A binder for this phage tail assembly chaperone from Lactobacillales faces a mixed surface: helices that expose methionine, leucine, isoleucine and valine beside charged and amide side chains. It must cover the nonpolar groups without stranding polar ones away from water or a partner.

Target sequence: MTIKINTKLLGIKGPIEIKPTVGLTEEATNIMIEMLESEVQSDNYSKDKDIDEENLSEEERQKIEQDNLKKMLEEAKKSQATLNHMLDFIGTTLKLTEAQFKKVKNTISENELGQYIAYLVQRIQGMSEEQIKLNQEVEIKKRKEQDSKK

Starting minibinder, 88 residues: SRRRQRVHLFPLLMLALQAVRIARRNSGSGGRSRFERAKEMGRELIGFLRQFIRTGEIAPELFDLIEEWQRVFSDHRDEFRVQLRALQ

Folding the sequences together gives this model.
Amino acid sequence: MTIKINTKLLGIKGPIEIKPTVGLTEEATNIMIEMLESEVQSDNYSKDKDIDEENLSEEERQKIEQDNLKKMLEEAKKSQATLNHMLDFIGTTLKLTEAQFKKVKNTISENELGQYIAYLVQRIQGMSEEQIKLNQEVEIKKRKEQDSKK
Amino acid sequence: SRRRQRVHLFPLLMLALQAVRIARRNSGSGGRSRFERAKEMGRELIGFLRQFIRTGEIAPELFDLIEEWQRVFSDHRDEFRVQLRALQ
Repeated sequence: MTIKINTKLLGIKGPIEIKPTVGLTEEATNIMIEMLESEVQSDNYSKDKDIDEENLSEEERQKIEQDNLKKMLEEAKKSQATLNHMLDFIGTTLKLTEAQFKKVKNTISENELGQYIAYLVQRIQGMSEEQIKLNQEVEIKKRKEQDSKK
Repeated sequence: SRRRQRVHLFPLLMLALQAVRIARRNSGSGGRSRFERAKEMGRELIGFLRQFIRTGEIAPELFDLIEEWQRVFSDHRDEFRVQLRALQ
């Protein structure tokens, strides 16, 4: 009732065996929902671009700038919280020691983290290593075809 | 059938995330309305998934949403069709 998880991208010894419990499956779903939420809400402050700045007072202009900075800070905090949640999920799921977790956190890039989360979540949900590889190859081919049409 | 439906929701999530990211990448070249629609469809999907987590039931409107994803994101039409069939 366990599955083996590839750990090469993390730079730690593997594979690691995990049990995909109901609780782990639920948490994997929540991580994916959080990632999709981040993608659909990352431009919310762009609506302020419709304001006609030429007719604003100096005070009004300063308020708009302050509001934009506040929104940017909120977005940065949310992005960092999501990255921290992804790292915590890996550490908890794989039962990493404190030393292993530190190594992963200090060596993994943001792109690699996203790639690994997608891999880990799919494995927890029952996809095989082979199915994940196949899906990745199909996506790479489609991106190359779409890019060449430009 | 509930277990079967649960198993196939993750591939749908992955496809939706990929579709939104592709639409964002293309928004600067005349695809802004498609990107805004993709974000709206993503928010709708999140709503249906949260309803499923809470109640264990998939709203029938999710099938309509998947069909719209197929139409809007023709480059991934086959993948969305597979997910739609798996959910039925």

All structures and outcomes here are computed predictions, and none comes from an experiment. Each variant is made from, and compared with, the best design so far, called the baseline. Residues belong to the binder unless marked as the target's.

Q: What does R50N do in helix 2?

A: Predicted binding is stronger, and the mutation is kept. R50 forms a salt bridge with target E37, whereas N50 has no lasting partner. The contacts do not explain the gain, but this bridge appears dispensable.

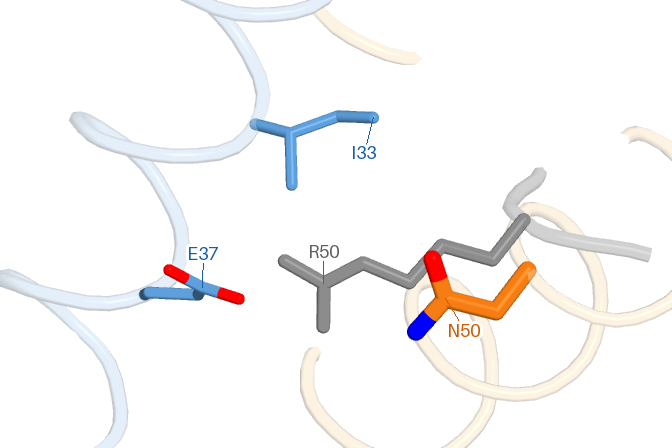
R50N beside target I33 and E37, with the old side chain gray, the new one orange and target residues blue. Here and below, any dashes link polar atoms that lie close in one sampled model; the discussion ignores those that don't recur across predictions.

Q: How do N26Q in helix 1 and G42A and R54K in helix 2 fare together?

A: The variant is far less likely to bind, by the model, so the baseline stays. N26 grazes target Q146 and K150, G42 grazes target L36 and V40, and R54 makes no stable contact. The variant cannot be placed reliably on the target, and no single mutation can be blamed.

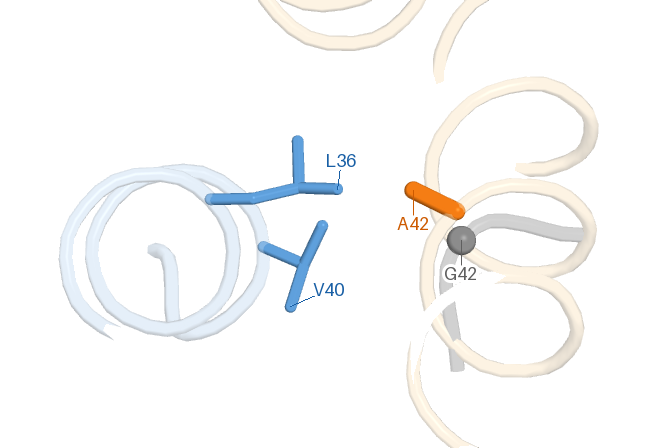
G42A with target L36 and V40.

Q: What follows from K39S in helix 2?

A: Predicted binding is much weaker, and K39 stays. Lysine rests against target V40, probably through its hydrocarbon stem. Serine lacks that reach, which may explain why no dependable binding arrangement emerges.

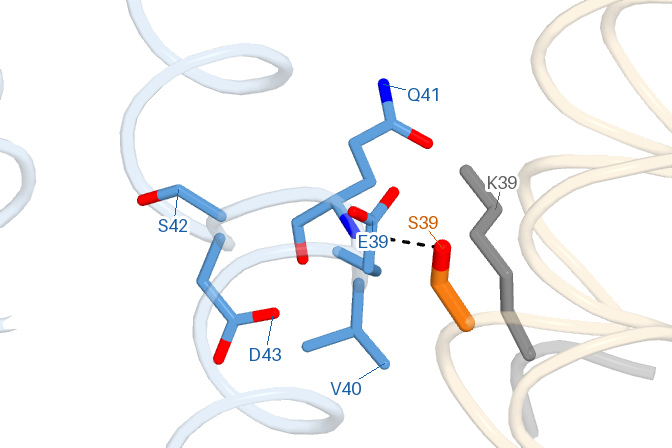
K39S with target E39, V40, Q41, S42 and D43.

Q: Does A16S in helix 1 matter?

A: It is expected to reduce affinity and is dropped. A16 lightly touches target L36, while the serine variant's position on the target is uncertain. A hydroxyl is plausibly unwelcome beside that leucine.

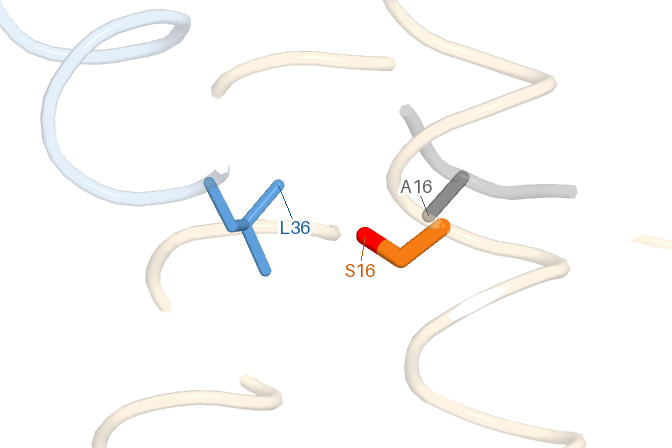
A16S next to target L36.

Q: What happens when helix 2 takes K39M, R43F and I46W?

A: The result is a far poorer predicted binder and is set aside. In the baseline, K39 and R43 lie against target V40, R43 hydrogen-bonds to its backbone, and I46 meets target L36 and E37. The variant yields no trustworthy complex. Phenylalanine cannot supply that hydrogen bond and tryptophan may crowd the site, but their effects are not separated.

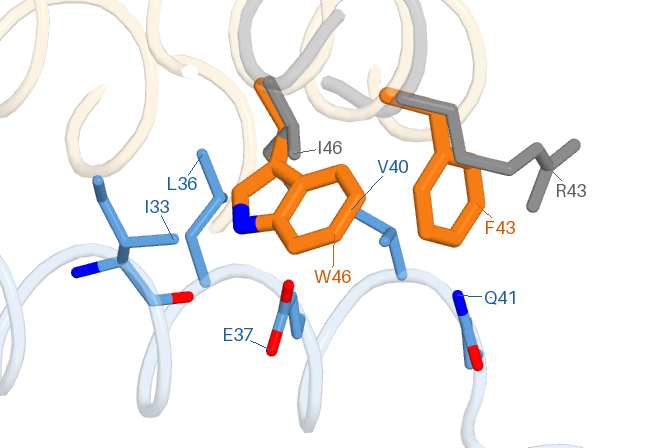
I46W and R43F, laid onto the earlier design's pose, with target I33, L36, E37, V40 and Q41.

Q: And F10L in helix 1, with I46Y and L49Q in helix 2?

A: This set is predicted to diminish binding sharply, leaving the baseline unchanged. F10 nestles against target M32, V121 and Q125, I46 sits on target L36 and E37, and L49 brushes target I33. Reshaping these nonpolar contacts at once leaves no convincing fit, though the responsible mutation is unknown.

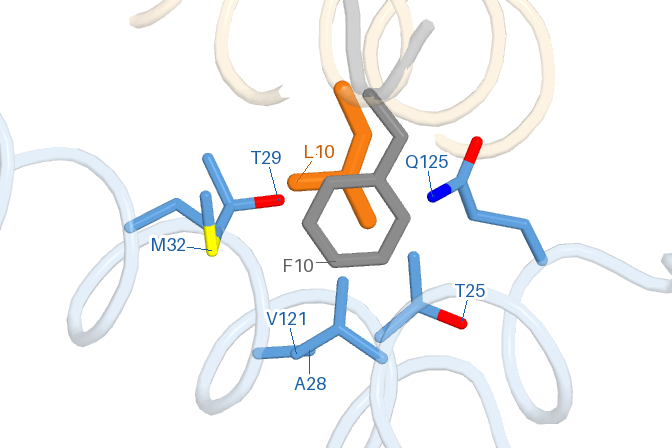
F10L among target T25, A28, T29, M32, V121 and Q125.

Q: What does the charge reversal R6E do in helix 1?

A: Predicted binding is about the same, and the baseline stands. Neither side chain holds a contact with the target, consistent with charge mattering little here.

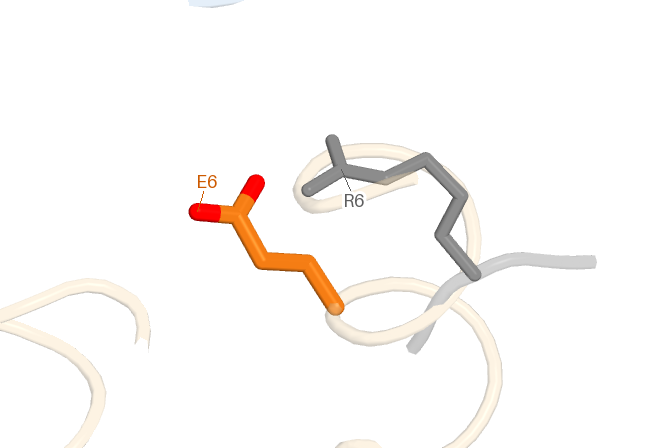
R6E, with the old binder laid onto the new pose and no target residue close enough to draw.

Q: How does R4Y, also in helix 1, compare?

A: It gives a poorer predicted binder and is not kept. Neither arginine nor tyrosine engages the target consistently, so the contacts offer no explanation.

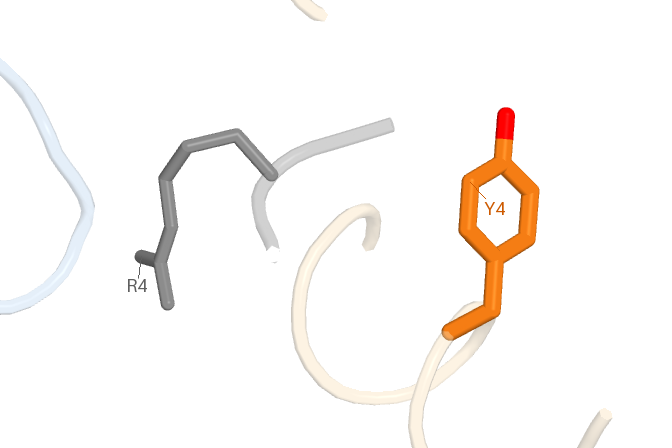
R4Y, with the old binder laid onto the new pose and no target residue within drawing range.

Q: What is the effect of R21V in helix 1?

A: Predicted binding is weaker, so R21 remains. Arginine both lies against target E39 and forms a salt bridge with it; valine only packs. The lost charge pairing is the likely cost, despite a new hydrogen bond from K39 to target S42.

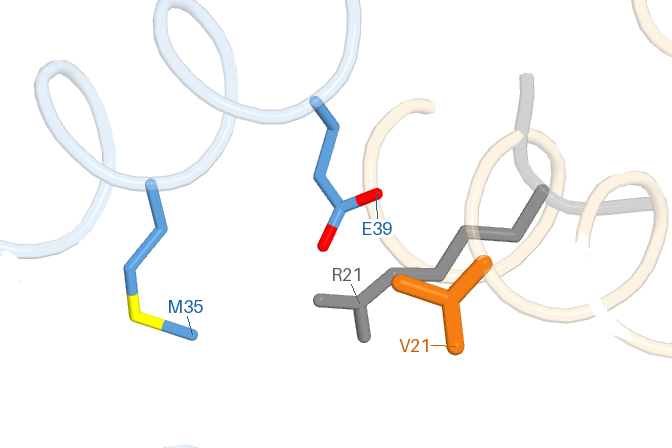
R21V with target M35 and E39.

Q: Does the isomer swap I22L in helix 1 change anything?

A: It is predicted to boost binding greatly and joins the baseline. I22 only skims target E139, whereas L22 settles against target R143 and Q146. Nearby, Q18 gains packing with target E139, N26 with target Q146, and R25 forms a salt bridge with target D147. Branching farther from the backbone seems to let the two helices fit more closely.

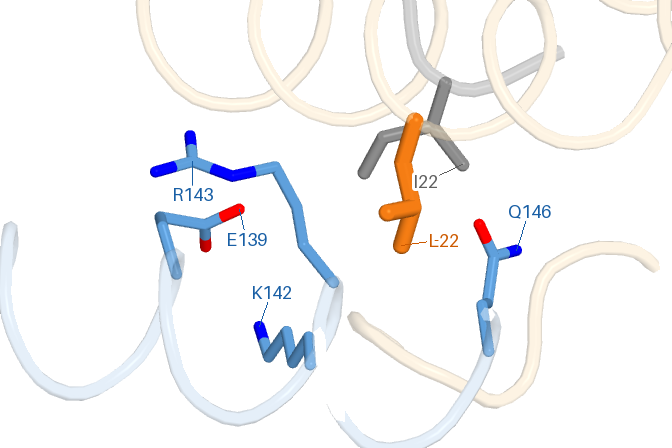
I22L with target E139, K142, R143 and Q146.

Q: What comes of I53Q in helix 2?

A: The mutation is expected to enhance affinity and is carried forward. A marginal contact with target I33 gives way to a hydrogen bond with target N30, although L22 loses its packing against target Q146. An amide apparently suits this polar border.

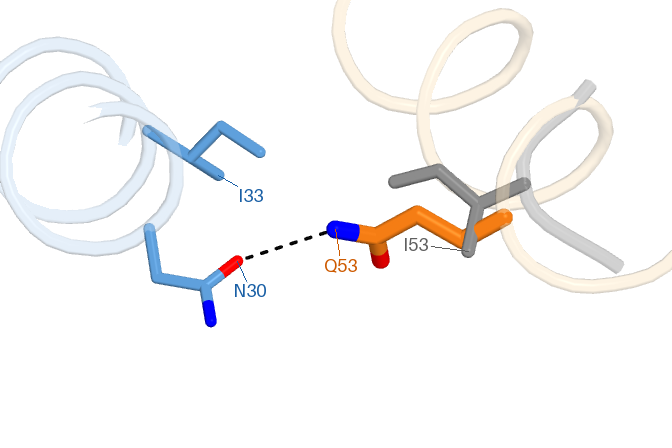
I53Q beside target N30 and I33.

Q: How does the design respond to R24Y in helix 1?

A: By the model it is much less likely to bind, and R24 is retained. Arginine hydrogen-bonds to the backbone of target E39 and forms salt bridges with target E39 and D43. With tyrosine, no reliable placement is found, suggesting that this acidic spot needs the positive charge.

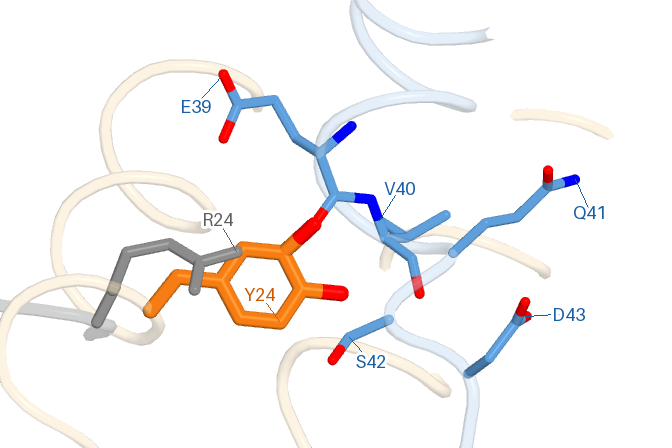
R24Y with target E39, V40, Q41, S42 and D43.

Q: What about R6E and P11R in helix 1, plus S33A in helix 2?

A: The variant is a better predicted binder, and all three mutations are kept. R6 was faintly touching target E26; otherwise these positions have no persistent contacts, before or after. Elsewhere, R3 gains a hydrogen bond to target Q125, and I46 gains packing against target I33. Replacing proline and serine may steady the helices. R6E alone was neutral on an earlier baseline, but neither other mutation is tested separately.

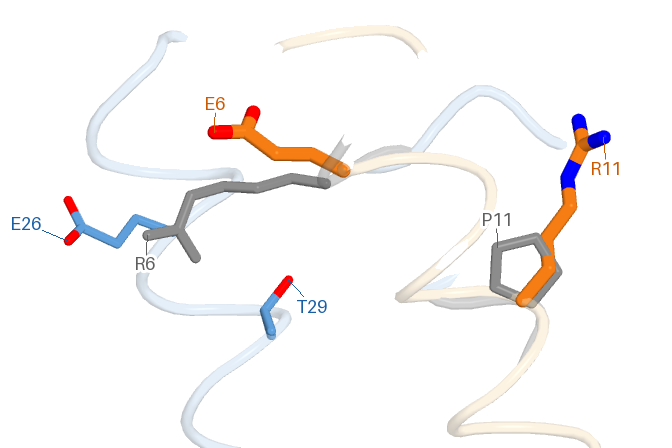
R6E and P11R with target E26 and T29.

Q: What does V20F do in helix 1?

A: Predicted binding is far weaker, so valine stays. V20 contacts target V40, and the ring reaches target E39 as well. However, R21 loses its packing there, R24 its hydrogen bond to that residue's backbone, and D75 its hydrogen bond to target Q146. The ring probably displaces its neighbours, at a cost that new hydrogen bonds from the L22 backbone and R25 to target Q146 do not repay.

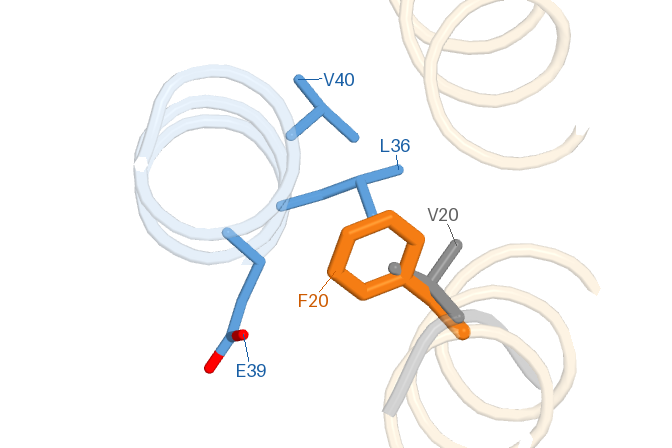
V20F with target L36, E39 and V40.

Q: How does E79Y in helix 4 turn out?

A: It is expected to reduce affinity greatly and is discarded. E79 sits near the like-charged target E139 but forms a salt bridge with target K142. Tyrosine merely brushes target V138 and K142, while H76 loses its hydrogen bond to target K142 and V20 its contact with target V40. The bridge seems to outweigh the repulsion.

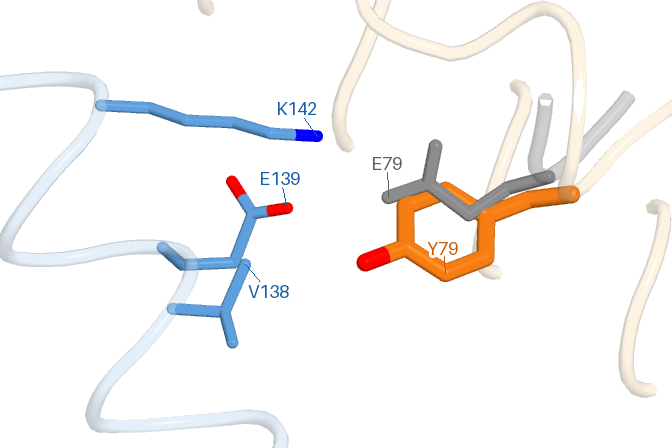
E79Y with target V138, E139 and K142.

Q: What happens with G42I in helix 2?

A: The model makes this variant less likely to bind, and glycine remains. Isoleucine presses against target L36 and V40, which glycine scarcely reaches, and the L22 backbone and R25 gain hydrogen bonds to target Q146. Yet L13, L17 and V20 lose contact with target I33, M35 and V40, respectively. The added bulk may wedge helix 1 away.

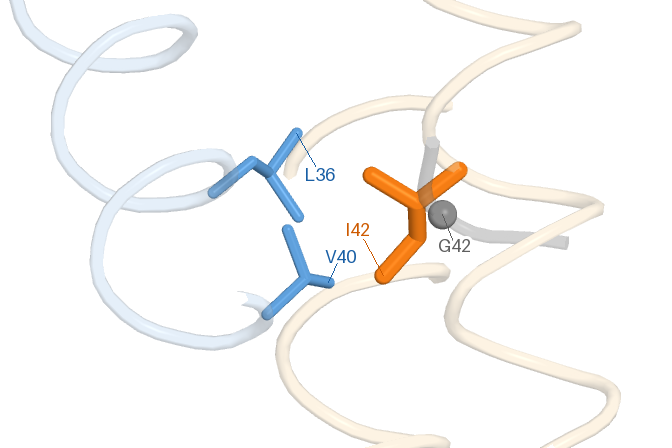
G42I with target L36 and V40.

Q: What do F10I, L17F and Q18N do together in helix 1?

A: They are predicted to diminish binding and are not adopted. F10 contacts target M32, V121, Q122 and Q125, whereas I10 meets target T29 and Q125. F17 still lies on target M35, L36 and E39, and N18 on target E139. M14 gains target V121, but R3 loses its hydrogen bond to target Q125 and I46 its contact with target I33. Losing the ring at position 10 is a plausible cause, though not an isolated one.

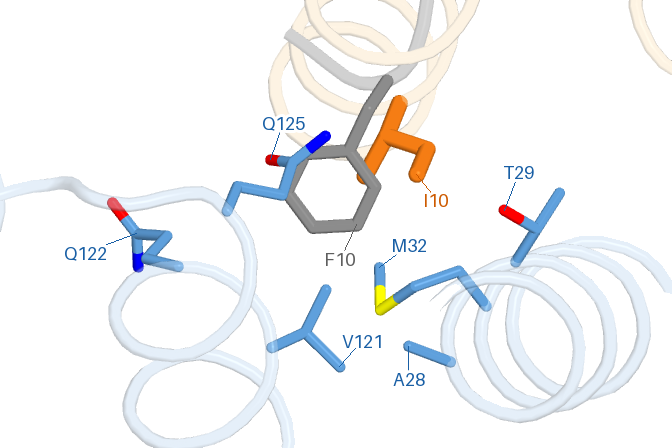
F10I among target A28, T29, M32, V121, Q122 and Q125.

The best design carries R6E, P11R, I22L, S33A, R50N and I53Q, and is a far better predicted binder than the start.

Its sequence: SRRRQEVHLFRLLMLALQAVRLARRNSGSGGRARFERAKEMGRELIGFLNQFQRTGEIAPELFDLIEEWQRVFSDHRDEFRVQLRALQ

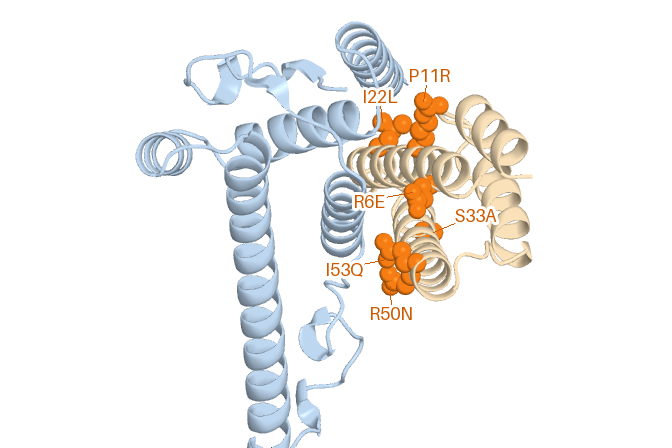
The final complex, with the target pale blue, the binder pale orange and side chains that differ from the start as orange spheres.

The predictions favor a nonpolar centre, with F10, L13, M14, L17, I46 and L49 covering target M32, I33, M35, L36 and V121. Around it they favor long, positive side chains: R21 and R24 at target E39, and K39 and R43 over target V40. Leucine suits position 22, against target R143 and Q146, as do glutamine at 53, facing target N30, and glutamate at 79, facing target K142. A salt bridge from position 50 appears unnecessary.

They disfavor serine at 16 or 39, the uncharged replacements tried at 21, 24 and 79, and extra bulk at 20 or 42, where a larger side chain gains contacts of its own while others are lost.